# Reading mutations in a minibinder against a HIRAN domain protein

A histidine sits on an exposed strand of the target, a bacterial HIRAN domain-containing protein, offering its backbone for hydrogen bonds and its ring for packing. A 63-residue minibinder lays its own first strand alongside.

Target sequence: MLSLPAAAEVSEHILLQASPLAGFQYYGGKQVWAEMHEGDVLELVREPQNAYDSRAVRVEWHGIKLGYVPRRDNEAVARLMDRGNRLEARISRLSPSRNPWQRILFEVYLPIR

Starting binder: MKNFDKISLWIKYFEKDGKLYIKIKPEADGVPYYEFTKTYPLKSMSESRAKINQTLEEFLESQ

The two are predicted to dock like this:
């Protein structure tokens, strides 16, 4: 049984979805591949003005654009972000693959406290 | 003994073979230290939220 420090602040996050990263081959992920690790935090940035997809959600690592939440997976994420939720994303799997769709799997969490 | 300011709980849940699995992965100041898992018989999907809350309470009380 482990003890928490008495002053520790507790936050709670529930898994919303797991998605492969879309568009890896077009952006900066290749240049930072060796620096990324499983568990790393990813930033989600809404792009409501995206001419190709008004539900676009950009995925970044340390300010470097990696790609997007796939169009087939982005409706709930975009809607929650537009309602003011701060979603947390993190890398769950990195795999060197010839198929760019297989390189990054990430998880999106919804804060519940 | 290490002091930390923040604990983050990362919660996953899924149903398999009529059971609800709830996993909590705590991180102290960003560092994971173990995974807490509970399984419940699942009578209906409407129970999943209550069981998630119950599991969170059990975990926090065990700390």
């Amino acid at each position: 049984m482990l003890s928490l420090p008495a002053a520790a602040e507790v936050s709670e996050h529930i898994l919303l979805q797991a998605s492969p990263l879309a568009g890896f081959q077009y952006y900066g992920g290749k240049q930072v591949w060796a620096e990324m690790h499983e568990g790393d935090v990813l930033e989600l940035v809404r792009e409501p003005q995206n001419a190709y997809d008004s539900r676009a959600v950009r995925v970044e690592w340390h300010g470097i654009k990696l790609g997007y939440v796939p169009r087939r997976d982005n409706e709930a994420v975009a809607r929650l972000m537009d309602r003011g939720n701060r979603l947390e994303a993190r890398i769950s799997r990195l795999s060197p693959s010839r198929n760019p769709w297989q390189r990054i799997l990430f998880e999106v969490y919804l804060p519940i406290r | 003994m290490k002091n930390f300011d923040k604990i983050s709980l990362w919660i996953k849940y899924f149903e398999k073979d009529g059971k609800l699995y709830i996993k909590i992965k705590p991180e102290a100041d960003g560092v994971p230290y173990y995974e807490f898992t509970k399984t419940y018989p699942l009578k209906s999907m409407s129970e999943s939220r209550a069981k998630i809350n119950q599991t969170l309470e059990e975990f926090l009380e065990s700390q």

All structures and binding changes here come from a computer model, not from measurement. Each mutant is made from, and compared with, the current lead, meaning the best design so far. Residues belong to the binder unless marked as the target's.

## 1. E27M

Relative to the starting design, is E27M a tighter or a looser binder?

Prediction: Far looser. E27, on the second strand, forms a salt bridge with target R90. Methionine has no charge, and the model can no longer place the binder reliably, suggesting that the bridge helps anchor it.

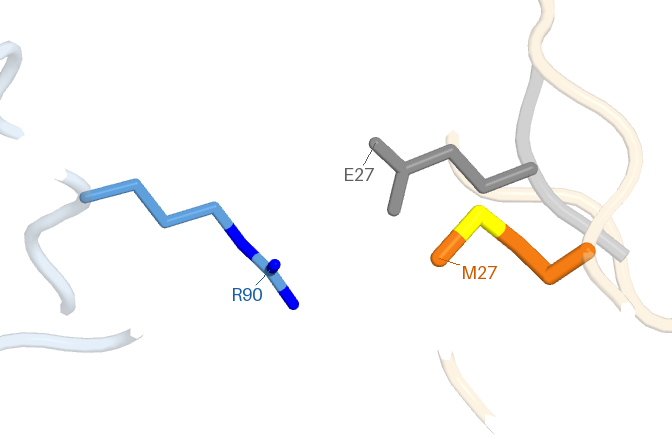
E27M beside target R90, with the old side chain gray, the new one orange and target residues blue. The close-ups each come from a single predicted structure, whose polar contacts are dashed; the description keeps to bonds found in a majority of the models.

## 2. Y13F

What is the verdict on Y13F: tighter, looser or the same?

Prediction: About the same, so the lead stays. Either ring, at this first-strand position, rests against target I14. The tyrosine hydroxyl appears dispensable.

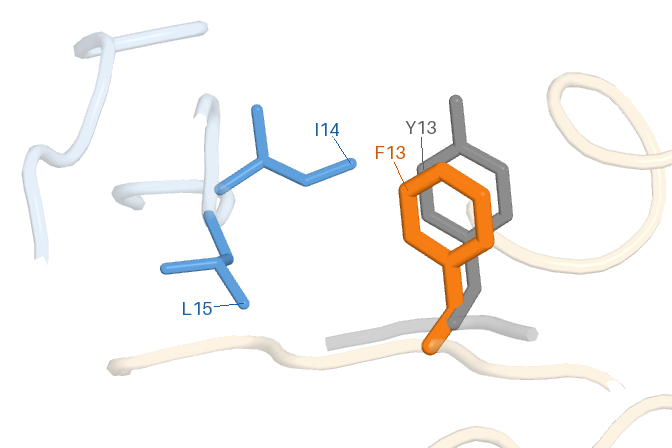
Y13F with target I14 and L15.

## 3. I11L+Y34F

Does I11L+Y34F weaken or strengthen the binder's grip?

Prediction: It weakens it. I11, on the first strand, makes backbone hydrogen bonds with target H13 and L15 and packs against target H13 and I14. Loop residue Y34 has no lasting contact. The mutant's placement is uncertain. Leucine may suit a strand less well than beta-branched isoleucine, but neither mutation is tested alone.

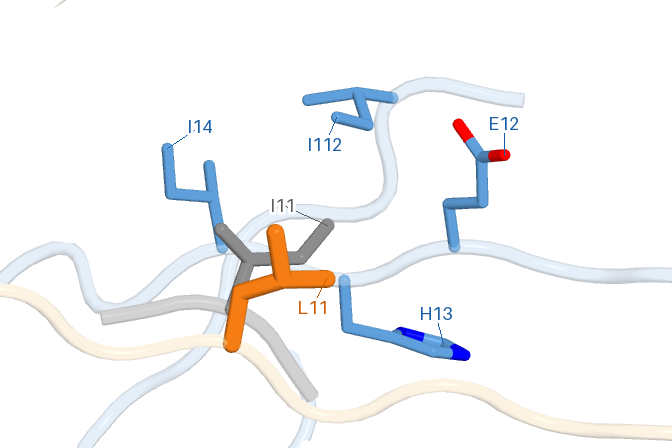
I11L among target E12, H13, I14 and I112.

## 4. F4Y+I11E

Is F4Y+I11E likely to strengthen binding?

Prediction: No, it probably weakens it. Loop residue F4 only grazes target P5 and A8, whereas I11 is central to the pairing. No dependable complex emerges. A charge beside the nonpolar target I14 is a plausible cause, though F4Y may contribute.

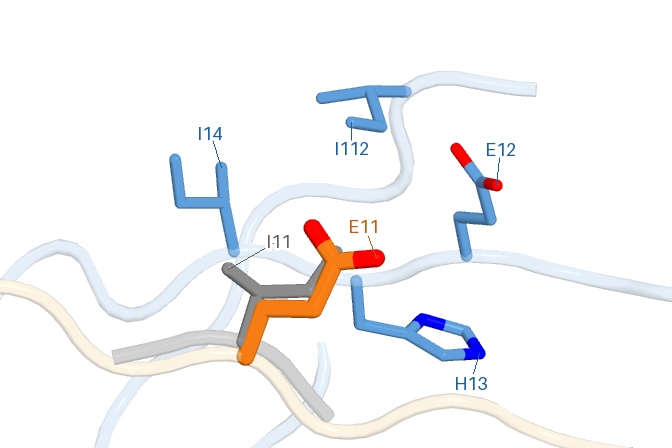
I11E among target E12, H13, I14 and I112.

## 5. E27V+Y33F

Against the current lead, does E27V+Y33F bind more tightly or more loosely?

Prediction: Far more loosely. Valine cannot keep the salt bridge to target R90, and loop residue Y33, which lies against target L2, loses its hydroxyl. The model finds no convincing fit. The resemblance to E27M points toward the lost charge without clearing Y33F.

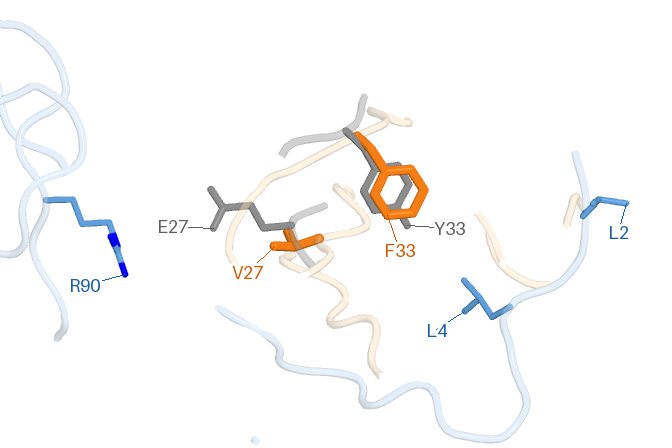
E27V and Y33F with target L2, L4 and R90.

## 6. L9M+I11M

Tighter, looser or the same for L9M+I11M?

Prediction: Far looser. L9, on the first strand, pairs its backbone with target S11 and H13 and packs against target V10 and E12, while I11 continues the pairing. Flexible methionines may hold this stretch less firmly, but the modelled complex is too uncertain to confirm that.

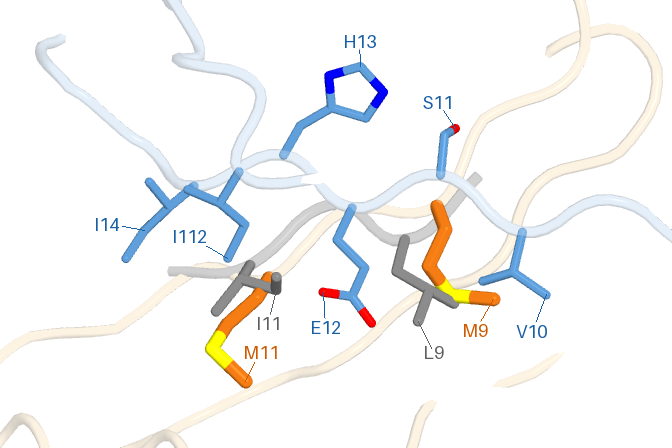
L9M+I11M laid onto the earlier design's pose, with target V10 through I14 and I112.

## 7. K6E+L9V

Would K6E+L9V loosen or firm up the grip?

Prediction: Loosen it. K6, early in the first strand, brushes target E9, so a glutamate there could be repelled. Valine may also fall short of target V10 and E12, which L9 reaches. With no trustworthy placement, either explanation remains open.

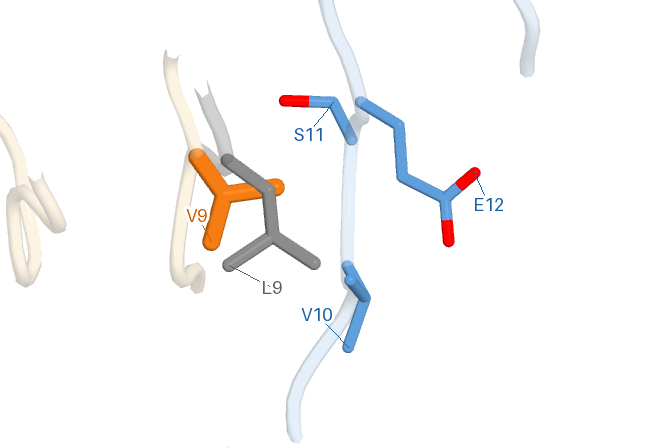
L9V beside target V10, S11 and E12.

## 8. I11V+E27W

Should we expect stronger binding from I11V+E27W?

Prediction: No, probably weaker. Valine trims the side chain that meets target H13 and I14, and tryptophan removes the charge facing target R90. The binder's position becomes doubtful. The contacts do not explain why this costs less than E27M alone.

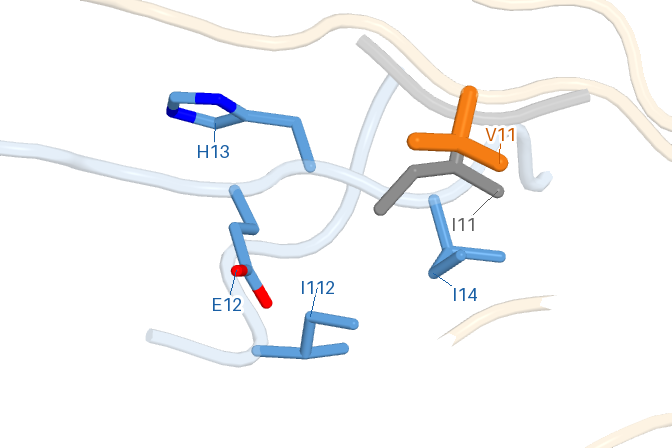
I11V among target E12, H13, I14 and I112.

## 9. W10F+L60A

Is W10F+L60A a tighter or a looser binder than the current lead?

Prediction: Tighter, and it becomes the current lead. W10, on the first strand, lies across target H13, E88, R90 and Y109, and phenylalanine keeps the contacts with target H13 and Y109. In the helix, L60A removes a faint touch on target E12. Elsewhere, D5 gains a backbone hydrogen bond with target A8, and L9 leaves target V10. The smaller ring may fit more easily, though the two mutations are not separated here.

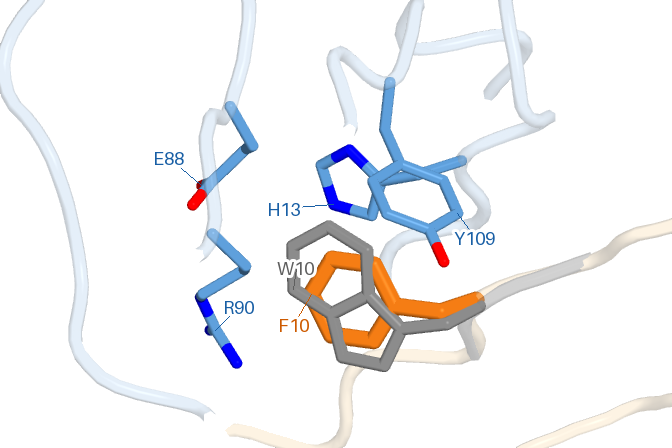
W10F against target H13, E88, R90 and Y109.

## 10. I7K+L9A

What is the call on I7K+L9A: tighter, looser or unchanged?

Prediction: Far looser. I7, on the first strand, pairs with the backbone of target E9 and S11 and touches target A7, while L9 leans on target E12. The mutant has no clear docking position. Adding charge and removing nonpolar bulk probably undermines the packing that supports the paired strands.

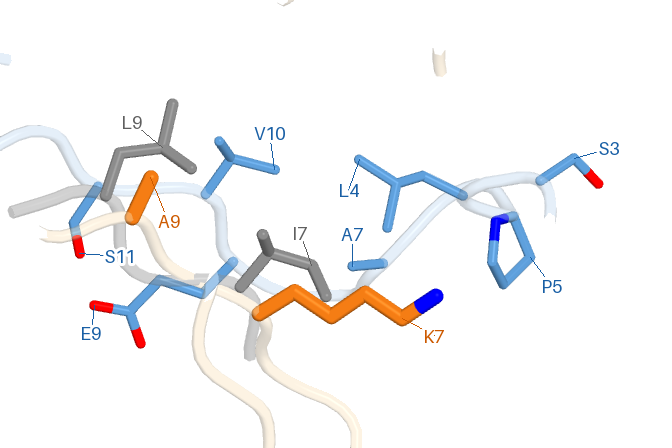
I7K+L9A laid onto the earlier design's pose, near target L4, A7, E9, V10 and S11.

## 11. F4Y+L9G

Does F4Y+L9G strengthen or weaken the hold on the target?

Prediction: It weakens it greatly. In the lead, F4 rests on target P5 and L9 on target E12, but the mutant cannot be placed with confidence. Glycine offers no side chain and favors strands poorly, which makes it a suspect, although the added hydroxyl at position 4 may matter too.

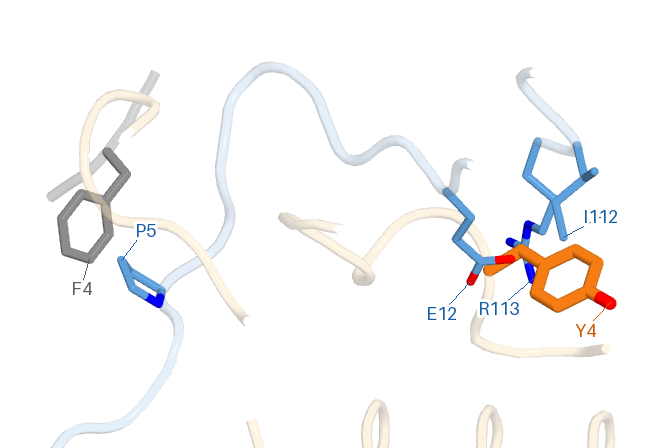
F4Y, with the mutant laid onto the earlier design's pose and target P5, E12, I112 and R113 drawn.

## 12. S8L

Is S8L likely to improve binding?

Prediction: No, it probably weakens it. S8, on the first strand, hydrogen-bonds to target S11. Leucine packs against target H13 instead, and the binder shifts, gaining contacts with target L2 and V10 but losing others with target P5, A8 and E9. The new packing apparently does not replace a small, well-placed hydroxyl.

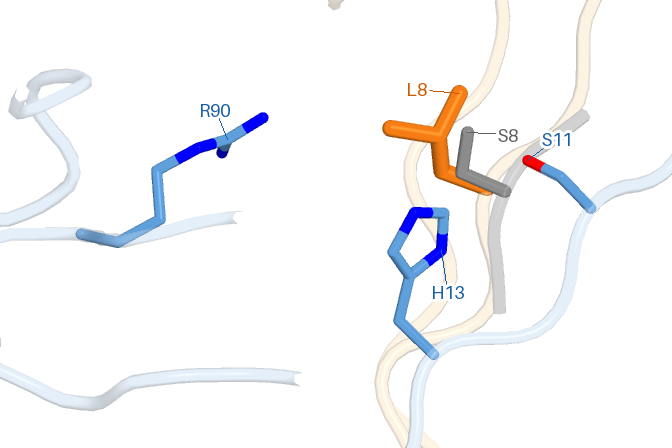
S8L with target S11, H13 and R90.

## 13. F4T

Compared with the current lead, is F4T tighter or looser?

Prediction: Neither, and the lead stays. Threonine gives up the ring's contact with target P5. Nearby contacts with target A8 and E9 also go, while L9 regains target V10. This loop's packing seems to matter little.

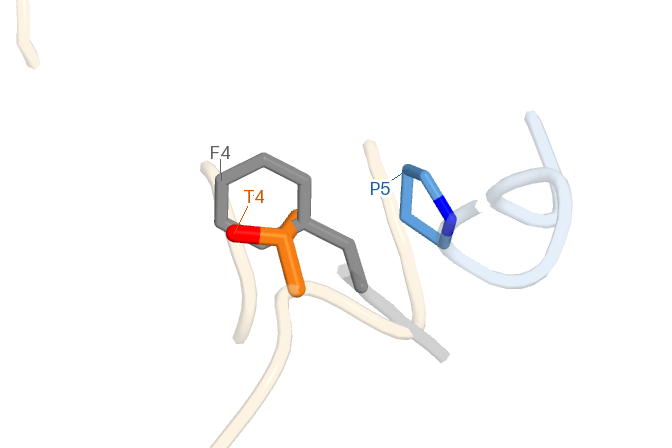
F4T near target P5.

## 14. Y13M

How does Y13M come out: tighter, looser or the same?

Prediction: Tighter, and Y13M is carried forward. Tyrosine packs against target I14, whereas methionine makes no consistent contact in this model. The contacts do not account for the gain.

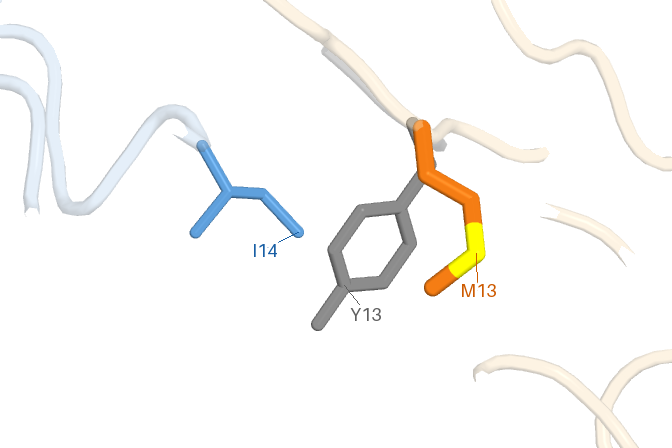
Y13M near target I14.

## 15. Y34E+E61Q

Will Y34E+E61Q weaken or strengthen the grip?

Prediction: Strengthen it, so both mutations join the lead. Loop position 34 has no stable contact before or after. In the helix, E61 packs against target L2, which glutamine only skims. The binder shifts: M13 meets target I14, F4 leaves target P5, and helix residue R49 forms a salt bridge with target E12 while nearing the like-charged target R113. The benefit may come from this repositioning, and neither mutation can claim it alone.

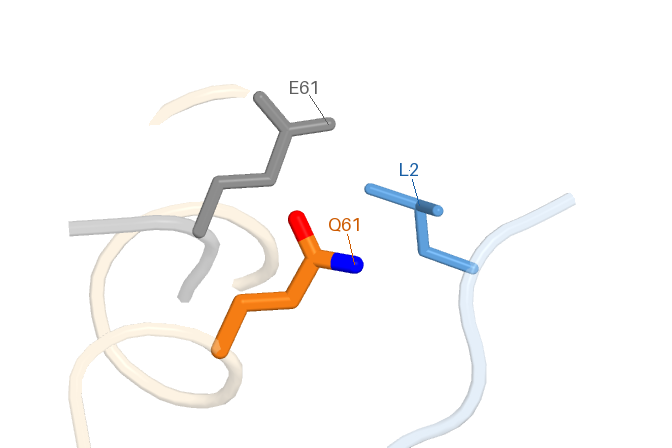
E61Q near target L2, with the old binder laid onto the new pose.

## 16. A60L

Is A60L likely to tighten binding?

Prediction: No, it is probably neutral, and alanine stays. Restoring leucine to the helix turns light contact with target L4 and P5 into packing against target L4. The neutral result hints that W10F drove the gain in mutant 9, although the surrounding design has since changed.

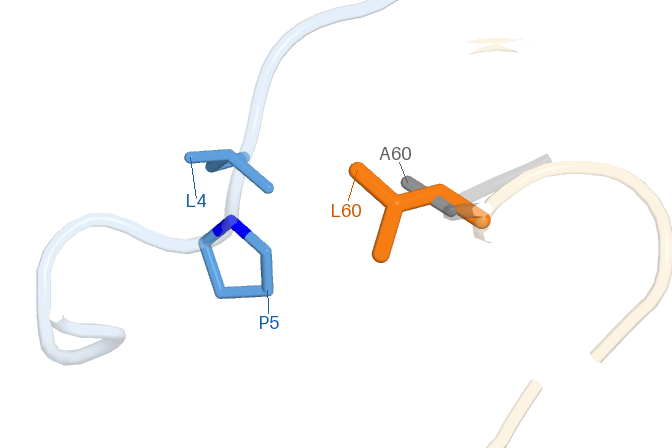
A60L beside target L4 and P5.

## 17. D5K

Relative to the current lead, is D5K tighter or looser?

Prediction: Neither, so D5 is kept. This loop position hydrogen-bonds to target E9 through its backbone with either side chain, which probably explains why reversing the charge matters so little.

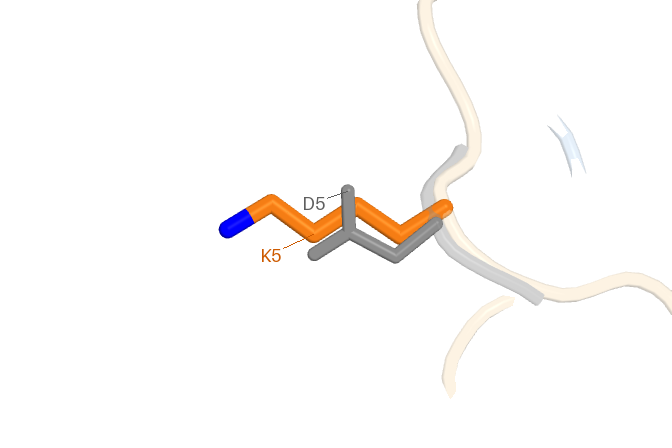
D5K, with no target residue close enough to be drawn.

## The best design and what this target wants

The best design is mutant 15, which carries W10F+Y13M+Y34E+L60A+E61Q. It is predicted to bind far better than the start, with a confidently modelled interface.

Final binder: MKNFDKISLFIKMFEKDGKLYIKIKPEADGVPYEEFTKTYPLKSMSESRAKINQTLEEFAQSQ

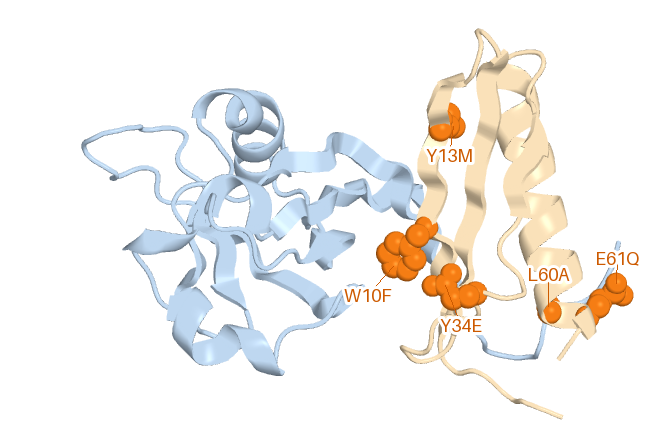
The whole final complex, with the target pale blue, the binder pale orange and side chains that differ from the start as orange spheres.

The predictions favor a binder strand that pairs its backbone with target E9, S11, H13 and L15 through I7, L9 and I11. These positions seem to want branched, nonpolar side chains of their original shape. Every mutant altering them fares worse, though each carries two mutations. Between them, the model prefers serine at position 8 for its hydrogen bond to target S11, and probably phenylalanine over tryptophan at 10, against target H13 and Y109. At 13, beside target I14, methionine is favored over tyrosine.

Charge pairs flank this strand. E27 with target R90 has the clearest support, while R49 with target E12 appears in the final model but is never tested directly. Positions 4, 5 and 60 tolerate the single mutations tried. The predictions argue against removing the negative charge at 27, putting nonpolar bulk at 8, or bringing charged, shortened or more flexible residues into the stretch held by 7, 9 and 11.